Client: The target is a RimJ/RimL family protein N-acetyltransferase from Bacilli.

Target sequence: MEIKTDRCTVRRFEKEDLDDFIQYRNDENWMQFQGFKGLTKQMYAKELLSEPSFLKGVQLAIINNTTNRLIGDIYLKRENYTFWIGYTISPFHAKQGYAYEVLVAIIAWLKQKGCIRINAGVSPENLASINLLKKLKFTFLSSDDGEHIYILDL

Starting nanobody, numbered sequentially: EVQLVESGGGLVQPGGSLTLSCAASGFTFSDFSLAWYRQAPGKKRELVAGIDPDDDTDYADSVKGRFTISRDNAKNSVYLQMNSLRAEDTAVYYCAAITRDYYGSGGGRSYWGQGTLVTVSS

Co-folded model of the target and the binder:
């Protein structure tokens, strides 16, 4: 499957994406608010290249259409008619509107598939992510174990 | 409260053996990939051994054949059996649990222990 935007293509991970992924995913400062980090290339390969399952959760690659290089990733996990969503843009591509552009397209795609609510968890200290979620019209729902849960009803 | 607590570190002679243990409280291991990492003075933290929920294992080349990772989900524990120890194995060893199947943070969760020191010296 592929989801296209003006500048990006969201697709399954491929072996060639792994080196670019590891560069930012193992950057401790950049990934301070994310849990999926600190693995070796081999462990990442098993998680990213295996048969995808929305029920187990899947990481999807964000590819720049001009360079054909990985610039970030999207996490999707389905629970009945709702989804959990996560995202990361590489620090080398940050602050260029890529996250907003891709998430708008992902939200539209999920709506077309019958999703009625999207959930996102975020550290209350991750102001950049909170600001992006608010721009996407997510609203605060609750706190859970020190994290804030934002939702978007479709 | 979520905790990972390592134990079993200490001083050991070259060629000796040591077993590290890591016990979890506040969560259940069964859906996590578990790993042992080490950090020697002046070096980056490196993965030593990993075991996934399917019990598939992975090892750093420097420890293959000498170290064995195992898990006991009933005891919420992961172990590292270290044999034929060498001076270069001297490091602080960290236990970690990592999964992508987490609500609320949108991409996974990792827990890390505080570390246990292993010193291999005469």
């Amino acid at each position: 499957m592929e989801i296209k935007t003006d500048r990006c293509t969201v697709r399954r991970f491929e072996k060639e994406d792994l080196d670019d992924f590891i560069q930012y995913r193992n950057d401790e400062n950049w990934m301070q608010f994310q849990g999926f980090k600190g693995l070796t290339k081999q462990m990442y390969a098993k998680e990213l290249l295996s048969e995808p399952s929305f029920l187990k959760g899947v990481q999807l690659a964000i590819i720049n259409n001009t360079t054909n290089r990985l610039i970030g990733d999207i996490y999707l996990k389905r629970e009945n008619y709702t989804f959990w969503i996560g995202y990361t843009i590489s620090p080398f591509h940050a602050k260029q509107g890529y996250a907003y552009e891709v998430l708008v397209a992902i939200i539209a795609w999920l709506k077309q598939k019958g999703c009625i609510r999207i959930n996102a968890g975020v550290s209350p200290e991750n102001l950049a992510s909170i600001n992006l979620l608010k721009k996407l019209k997510f609203t605060f729902l609750s706190s859970d174990d020190g994290e804030h849960i934002y939702i978007l009803d479709l | 409260e979520v905790q990972l607590v390592e134990s079993g570190g200490g001083l050991v002679q070259p060629g000796g053996s040591l077993t590290l243990s890591c016990a979890a409280s506040g969560f259940t291991f069964s859906d996590f990939s578990l790993a042992w990492y080490r950090q020697a003075p002046g070096k980056k933290r490196e993965l030593v051994a990993g075991i996934d929920p399917d019990d598939d294992t992975d090892y750093a080349d420097s420890v293959k054949g000498r170290f064995t990772i195992s898990r006991d989900n009933a005891k919420n524990s992961v172990y590292l059996q270290m044999n034929s120890l060498r001076a270069e194995d001297t490091a602080v060893y960290y236990c970690a649990a990592i999964t992508r199947d987490y609500y609320g943070s949108g991409g996974g969760r990792s827990y890390w222990g505080q570390g246990t020191l292993v010193t291999v010296s005469s």

Consultant: Every structure and outcome here comes from computational prediction, not measurement.

Client: What does Pro53Lys do in the nanobody's CDR2?

Consultant: The proline has no stable contact. The mutant is a far better predicted binder and becomes the incumbent, the design that later mutations build on. Lys53 forms a salt bridge with Glu47 on a target helix, so charge pairing probably helps.

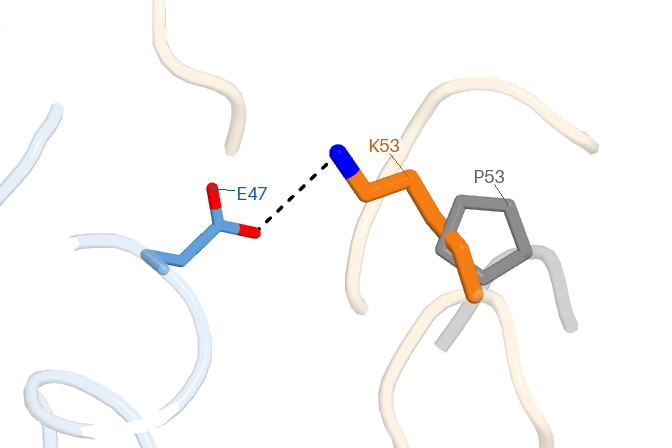
Pro53Lys beside target Glu47, with the old side chain gray, the new one orange and the target blue. Only one of the repeated predictions is pictured each time, with dashes for its possible hydrogen bonds; the text counts only contacts that most of the models share.

Client: How about Ser105Gly with Arg109Pro in CDR3?

Consultant: Ser105 hydrogen-bonds to target Tyr87, Gly121 and Ser129, while Arg109 grazes target Gly35 and Phe36. The pair comes out far behind in the prediction, with no reliable pose. Flexible glycine or restrictive proline could upset the loop's shape.

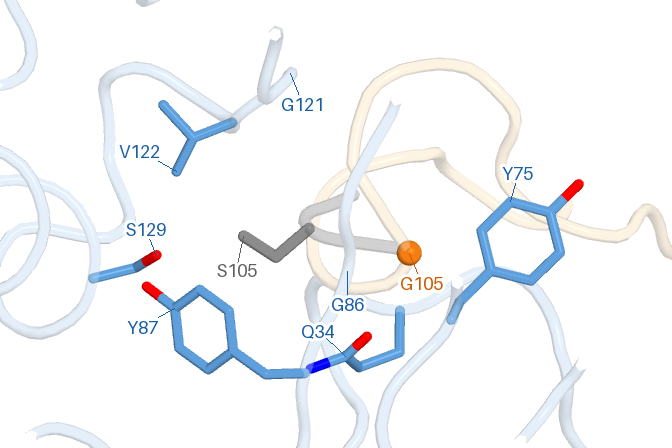
Ser105Gly near target Tyr87, Gly121 and Ser129.

Client: And Asp54Asn with Ile98Trp?

Consultant: Asp54 in CDR2 pairs with target Lys46, and Ile98 in CDR3 rests against target Phe36 and Leu39. This is a much poorer predicted binder. Its placement is uncertain, so crowding by the bulky tryptophan is only a guess.

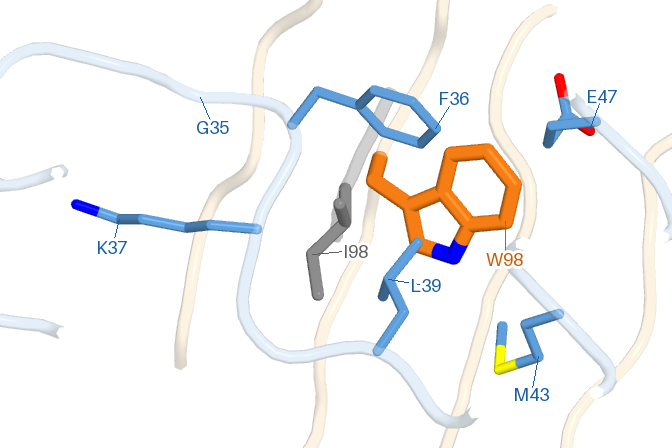
Ile98Trp near target Phe36 and Leu39.

Client: What happens with Tyr103Ile alone?

Consultant: This CDR3 tyrosine hydrogen-bonds to target Asp144 and lies against target Glu147. The prediction puts the mutant behind. Isoleucine finds no lasting contact, and neighboring Gly104 and Ser105 lose hydrogen bonds, suggesting a disturbance along the loop.

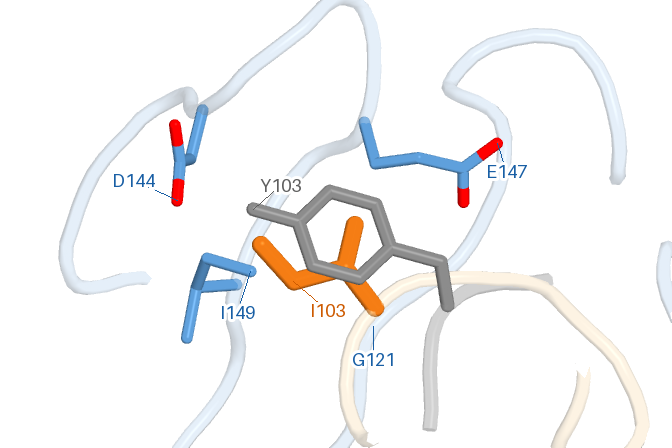
Tyr103Ile near target Asp144 and Glu147.

Client: The next round combines Lys53Phe, Thr99Tyr and Tyr102Met.

Consultant: Lys53 pairs with target Glu47; in CDR3, Thr99 brushes target Phe36 and Tyr102 leans on target Trp84. The result is a far poorer predicted binder that cannot be placed confidently. Losing the salt bridge is plausibly costly, but the three effects are inseparable.

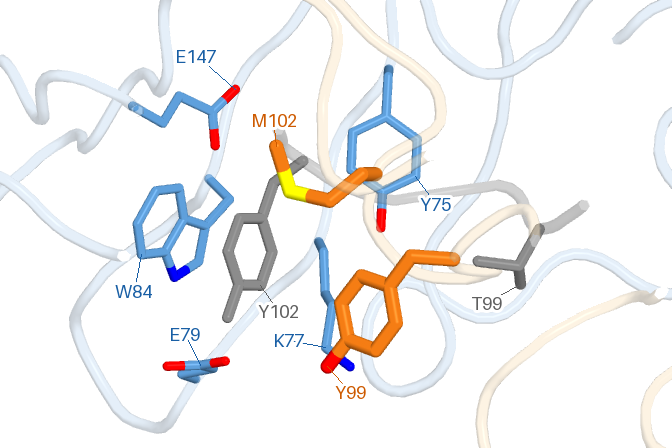
Tyr102Met and Thr99Tyr, with target Tyr75, Lys77 and Trp84.

Client: What about Ile51Val with Ser105Asp?

Consultant: Ile51 in CDR2 hardly reaches target Met43, while Ser105 bonds to target Tyr87, Gly121 and Ser129. This variant falls behind in the prediction. Val51 changes little locally. Asp105 keeps target Gly121 but trades the other partners for Val122 and Asn126, perhaps seating CDR3 less well.

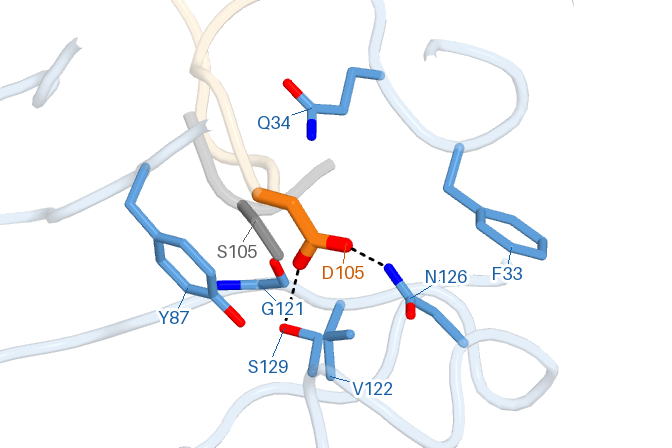
Ser105Asp among target Tyr87, Gly121, Val122 and Asn126.

Client: How do Ser33Ile, Tyr103Pro and Gly104Tyr fare?

Consultant: Ser33 in CDR1 skims target Met43 and Glu47. Tyr103 contacts target Asp144 and Glu147, and Gly104's backbone bonds to target Gln34 and Glu147. The trio comes out ahead in the prediction and joins the incumbent.

Ile33 packs against target Leu39, Met43 and Glu47, and Pro103 against target Trp84. Tyr104 spreads over the target's strands, hydrogen-bonding to Asp144, while the nanobody's Asp101 gains a salt bridge to target Lys77. Added nonpolar packing may explain the gain, though no single mutation can take credit.

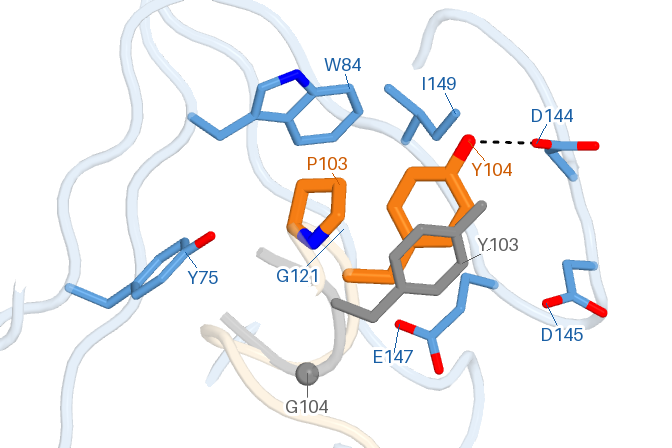
Gly104Tyr and Tyr103Pro near target Trp84 and Asp144, with the old binder overlaid on the new pose.

Client: What does Arg100Tyr do in CDR3?

Consultant: Arg100 pairs with target Glu47, bonds to the target's Gly57 backbone and lies against its Phe36 and Gln59. Tyrosine gives a poorer predicted binder. The ring touches target Phe36 and Glu47, but packing apparently cannot replace the charge and hydrogen bond.

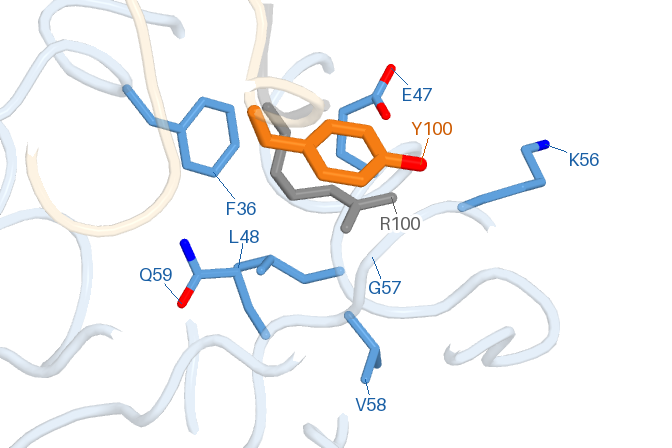
Arg100Tyr among target Phe36, Glu47, Gly57 and Gln59.

Client: And Ser110Tyr, further along CDR3?

Consultant: Ser110 sits against target Gly35. The mutant comes out behind in the prediction. Tyrosine adds packing and a hydrogen bond with target Lys37, but the nanobody's Tyr37, Leu47 and Ile98 all lose packing. The ring may push neighboring surfaces apart.

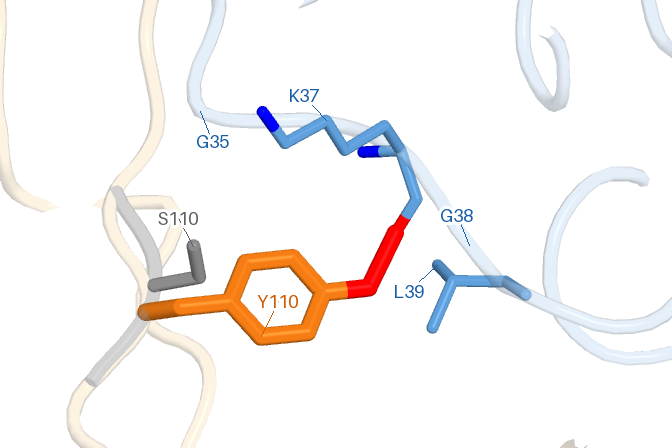
Ser110Tyr beside target Gly35 and Lys37.

Client: What about Gly50Leu in CDR2?

Consultant: Gly50 only grazes target Met43. The prediction is essentially level, so the incumbent stays. Leucine reaches target Leu39, Thr40 and Met43, while framework Tyr37 and Leu47 lose packing, so gains and losses may cancel.

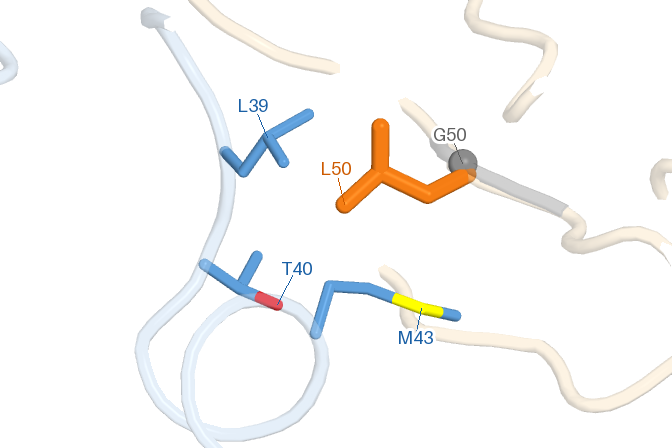
Gly50Leu near target Leu39, Thr40 and Met43.

Client: This round has Thr57Val, Asp101Pro and Arg109Thr.

Consultant: Thr57's backbone in CDR2 bonds to target Gln42. Asp101 and Arg109 form salt bridges with target Lys77 and Asp145, respectively. The combination is a much poorer predicted binder. The pose shifts and those links disappear, which probably outweighs Pro101's new contacts with target Phe36, Gln59 and Tyr75.

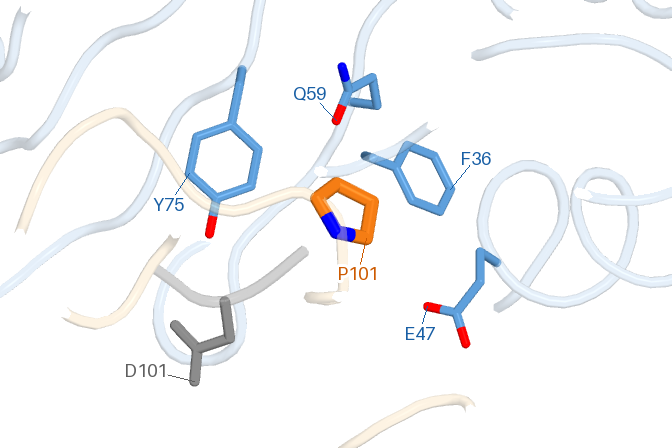
Asp101Pro near target Phe36, Gln59 and Tyr75, with the old binder overlaid on the new pose.

Client: What follows from Asp56Trp, Arg100Leu and Gly107Trp?

Consultant: Asp56 in CDR2 pairs with target Lys46, and Arg100 with target Glu47. Gly107 in CDR3 makes only glancing contacts. The prediction leaves this variant far behind. All three replacements find packing, Trp107 around target Tyr87, yet both salt bridges vanish. Bulk seems a poor substitute for matched charges here.

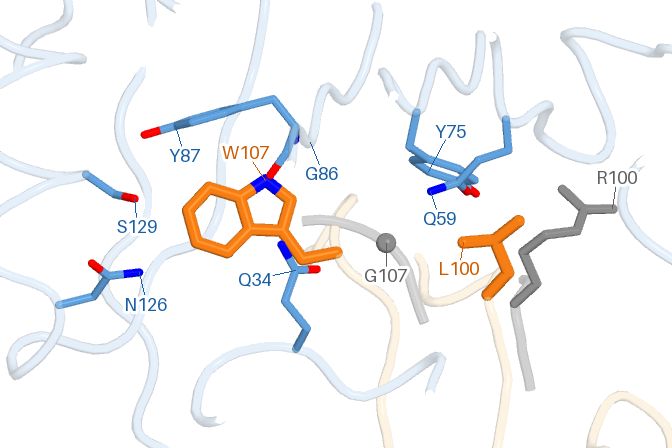
Gly107Trp and Arg100Leu, with target Gln59, Tyr75 and Tyr87.

Client: And Asp54Ala with Tyr104Ser?

Consultant: Asp54 pairs with target Lys46, and Tyr104 covers the target's strands around Trp84 and Asp144. This is a far better predicted binder and the new incumbent. Ala54 scarcely meets Lys46, while Ser104 retains the Trp84 packing and Asp144 hydrogen bond. The nanobody's Asp101 gains a hydrogen bond to target Tyr75. A smaller residue may let CDR3 settle better, but neither mutation is tested alone.

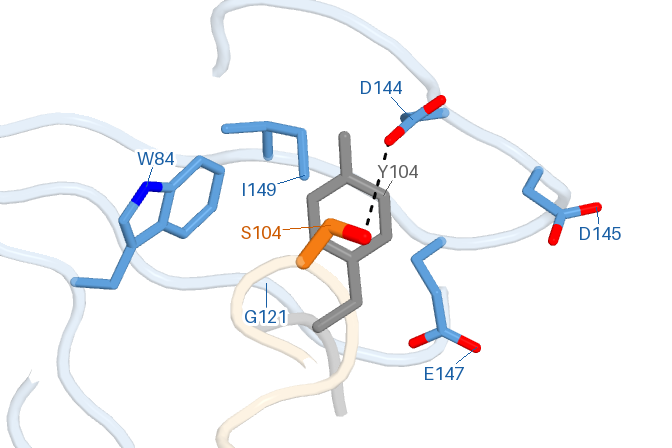
Tyr104Ser beside target Trp84 and Asp144.

Client: How about Pro103Leu with Arg109Asn?

Consultant: Pro103 now nestles against target Tyr75, Lys77 and Trp84, and Arg109 pairs with target Asp145. The variant lands far behind in the prediction. In a shifted pose, Leu103 keeps only Trp84 and the salt bridge is gone. Lost rigidity, lost charge or both could be responsible.

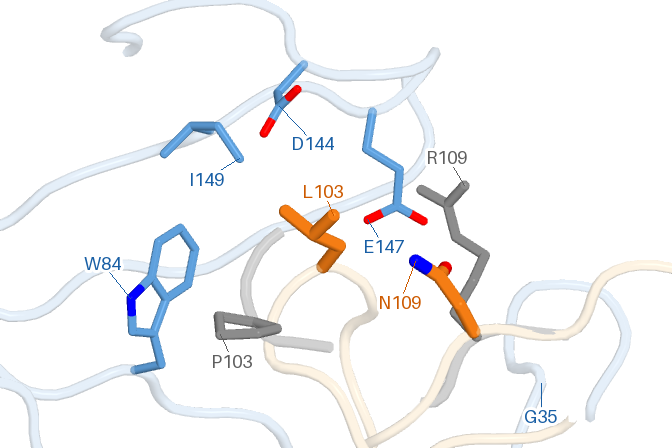
Pro103Leu and Arg109Asn near target Trp84 and Gly35, with the old binder overlaid on the new pose.

Client: What do Asp56Tyr and Arg100Gln give?

Consultant: The original residues pair with target Lys46 and Glu47. Replacing them makes a far poorer predicted binder. Tyr56 touches target Gln42 and Lys46, and Gln100 hydrogen-bonds to target Gln59, but neither is charged. The nanobody's Asp52 loses its salt bridge too, again suggesting that charge pairing matters along this helix.

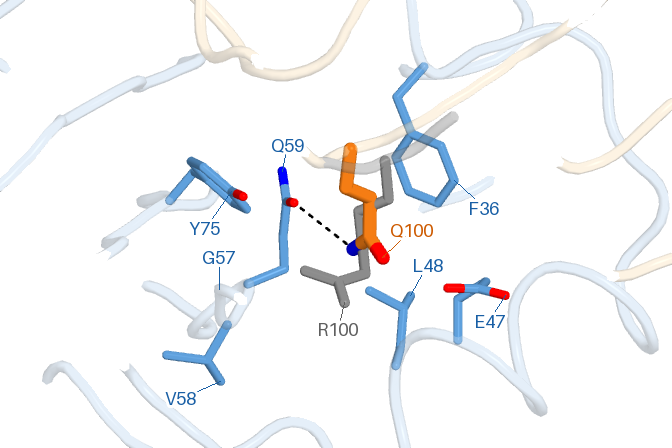
Arg100Gln among target Phe36, Glu47, Gln59 and Tyr75.

Client: And Asp58Glu with Pro103Tyr?

Consultant: Asp58 in CDR2 contacts target Thr40, Gln42 and Met43, while Pro103 meets target Tyr75, Lys77 and Trp84. This pair comes out far behind in the prediction. Glu58 loses Met43, and Tyr103 gives up Tyr75 and Lys77 while bonding to target Asp144. Either larger side chain may spoil a close fit.

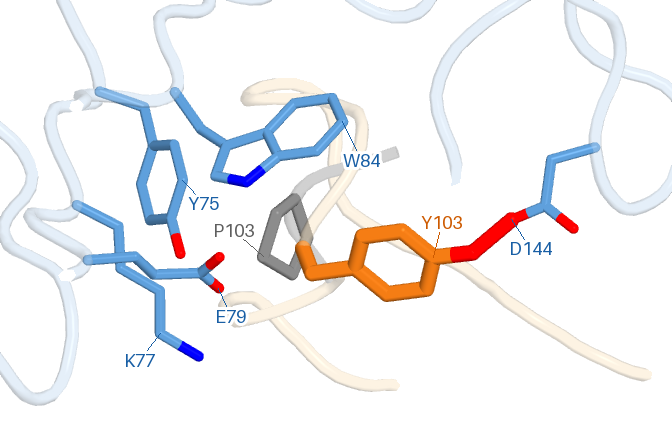
Pro103Tyr among target Tyr75, Lys77, Trp84 and Asp144.

Client: Which design ranks highest overall?

Consultant: The incumbent carrying Ser33Ile, Pro53Lys, Asp54Ala, Tyr103Pro and Gly104Ser. It is a far better predicted binder than the start, with a confidently modelled interface.

Its sequence: EVQLVESGGGLVQPGGSLTLSCAASGFTFSDFILAWYRQAPGKKRELVAGIDKADDTDYADSVKGRFTISRDNAKNSVYLQMNSLRAEDTAVYYCAAITRDYPSSGGGRSYWGQGTLVTVSS

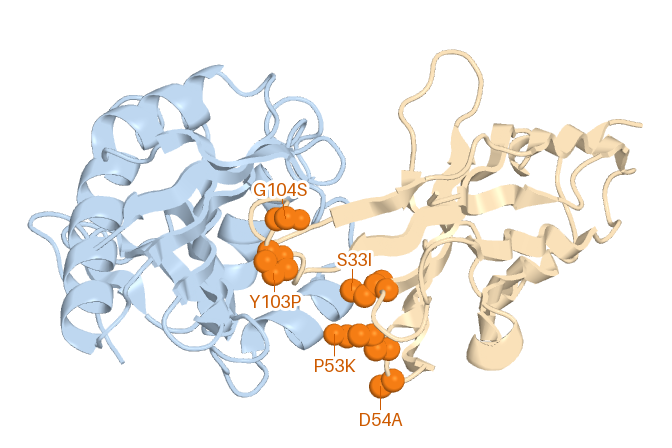
The final complex, with the target pale blue, the binder pale orange and side chains differing from the start as orange spheres.

Client: So what does this target want from a binder?

Consultant: The predictions favor matched charges: Lys53 and Arg100 for target Glu47, Asp52 and Asp56 for target Lys46, Asp101 for target Lys77, and Arg109 for target Asp145. Only Lys53 and Arg100 are supported by single mutations, and the charge at 54 appears dispensable.

They also favor moderate nonpolar side chains at 33 and 98 against target Leu39, and proline at 103 with a small polar residue at 104 beside target Trp84, though this evidence comes from combined mutations. They argue against trading the key salt bridges for bulk, or placing large aromatics at 98 or 110. Extra contacts are of little predicted value when they displace existing ones.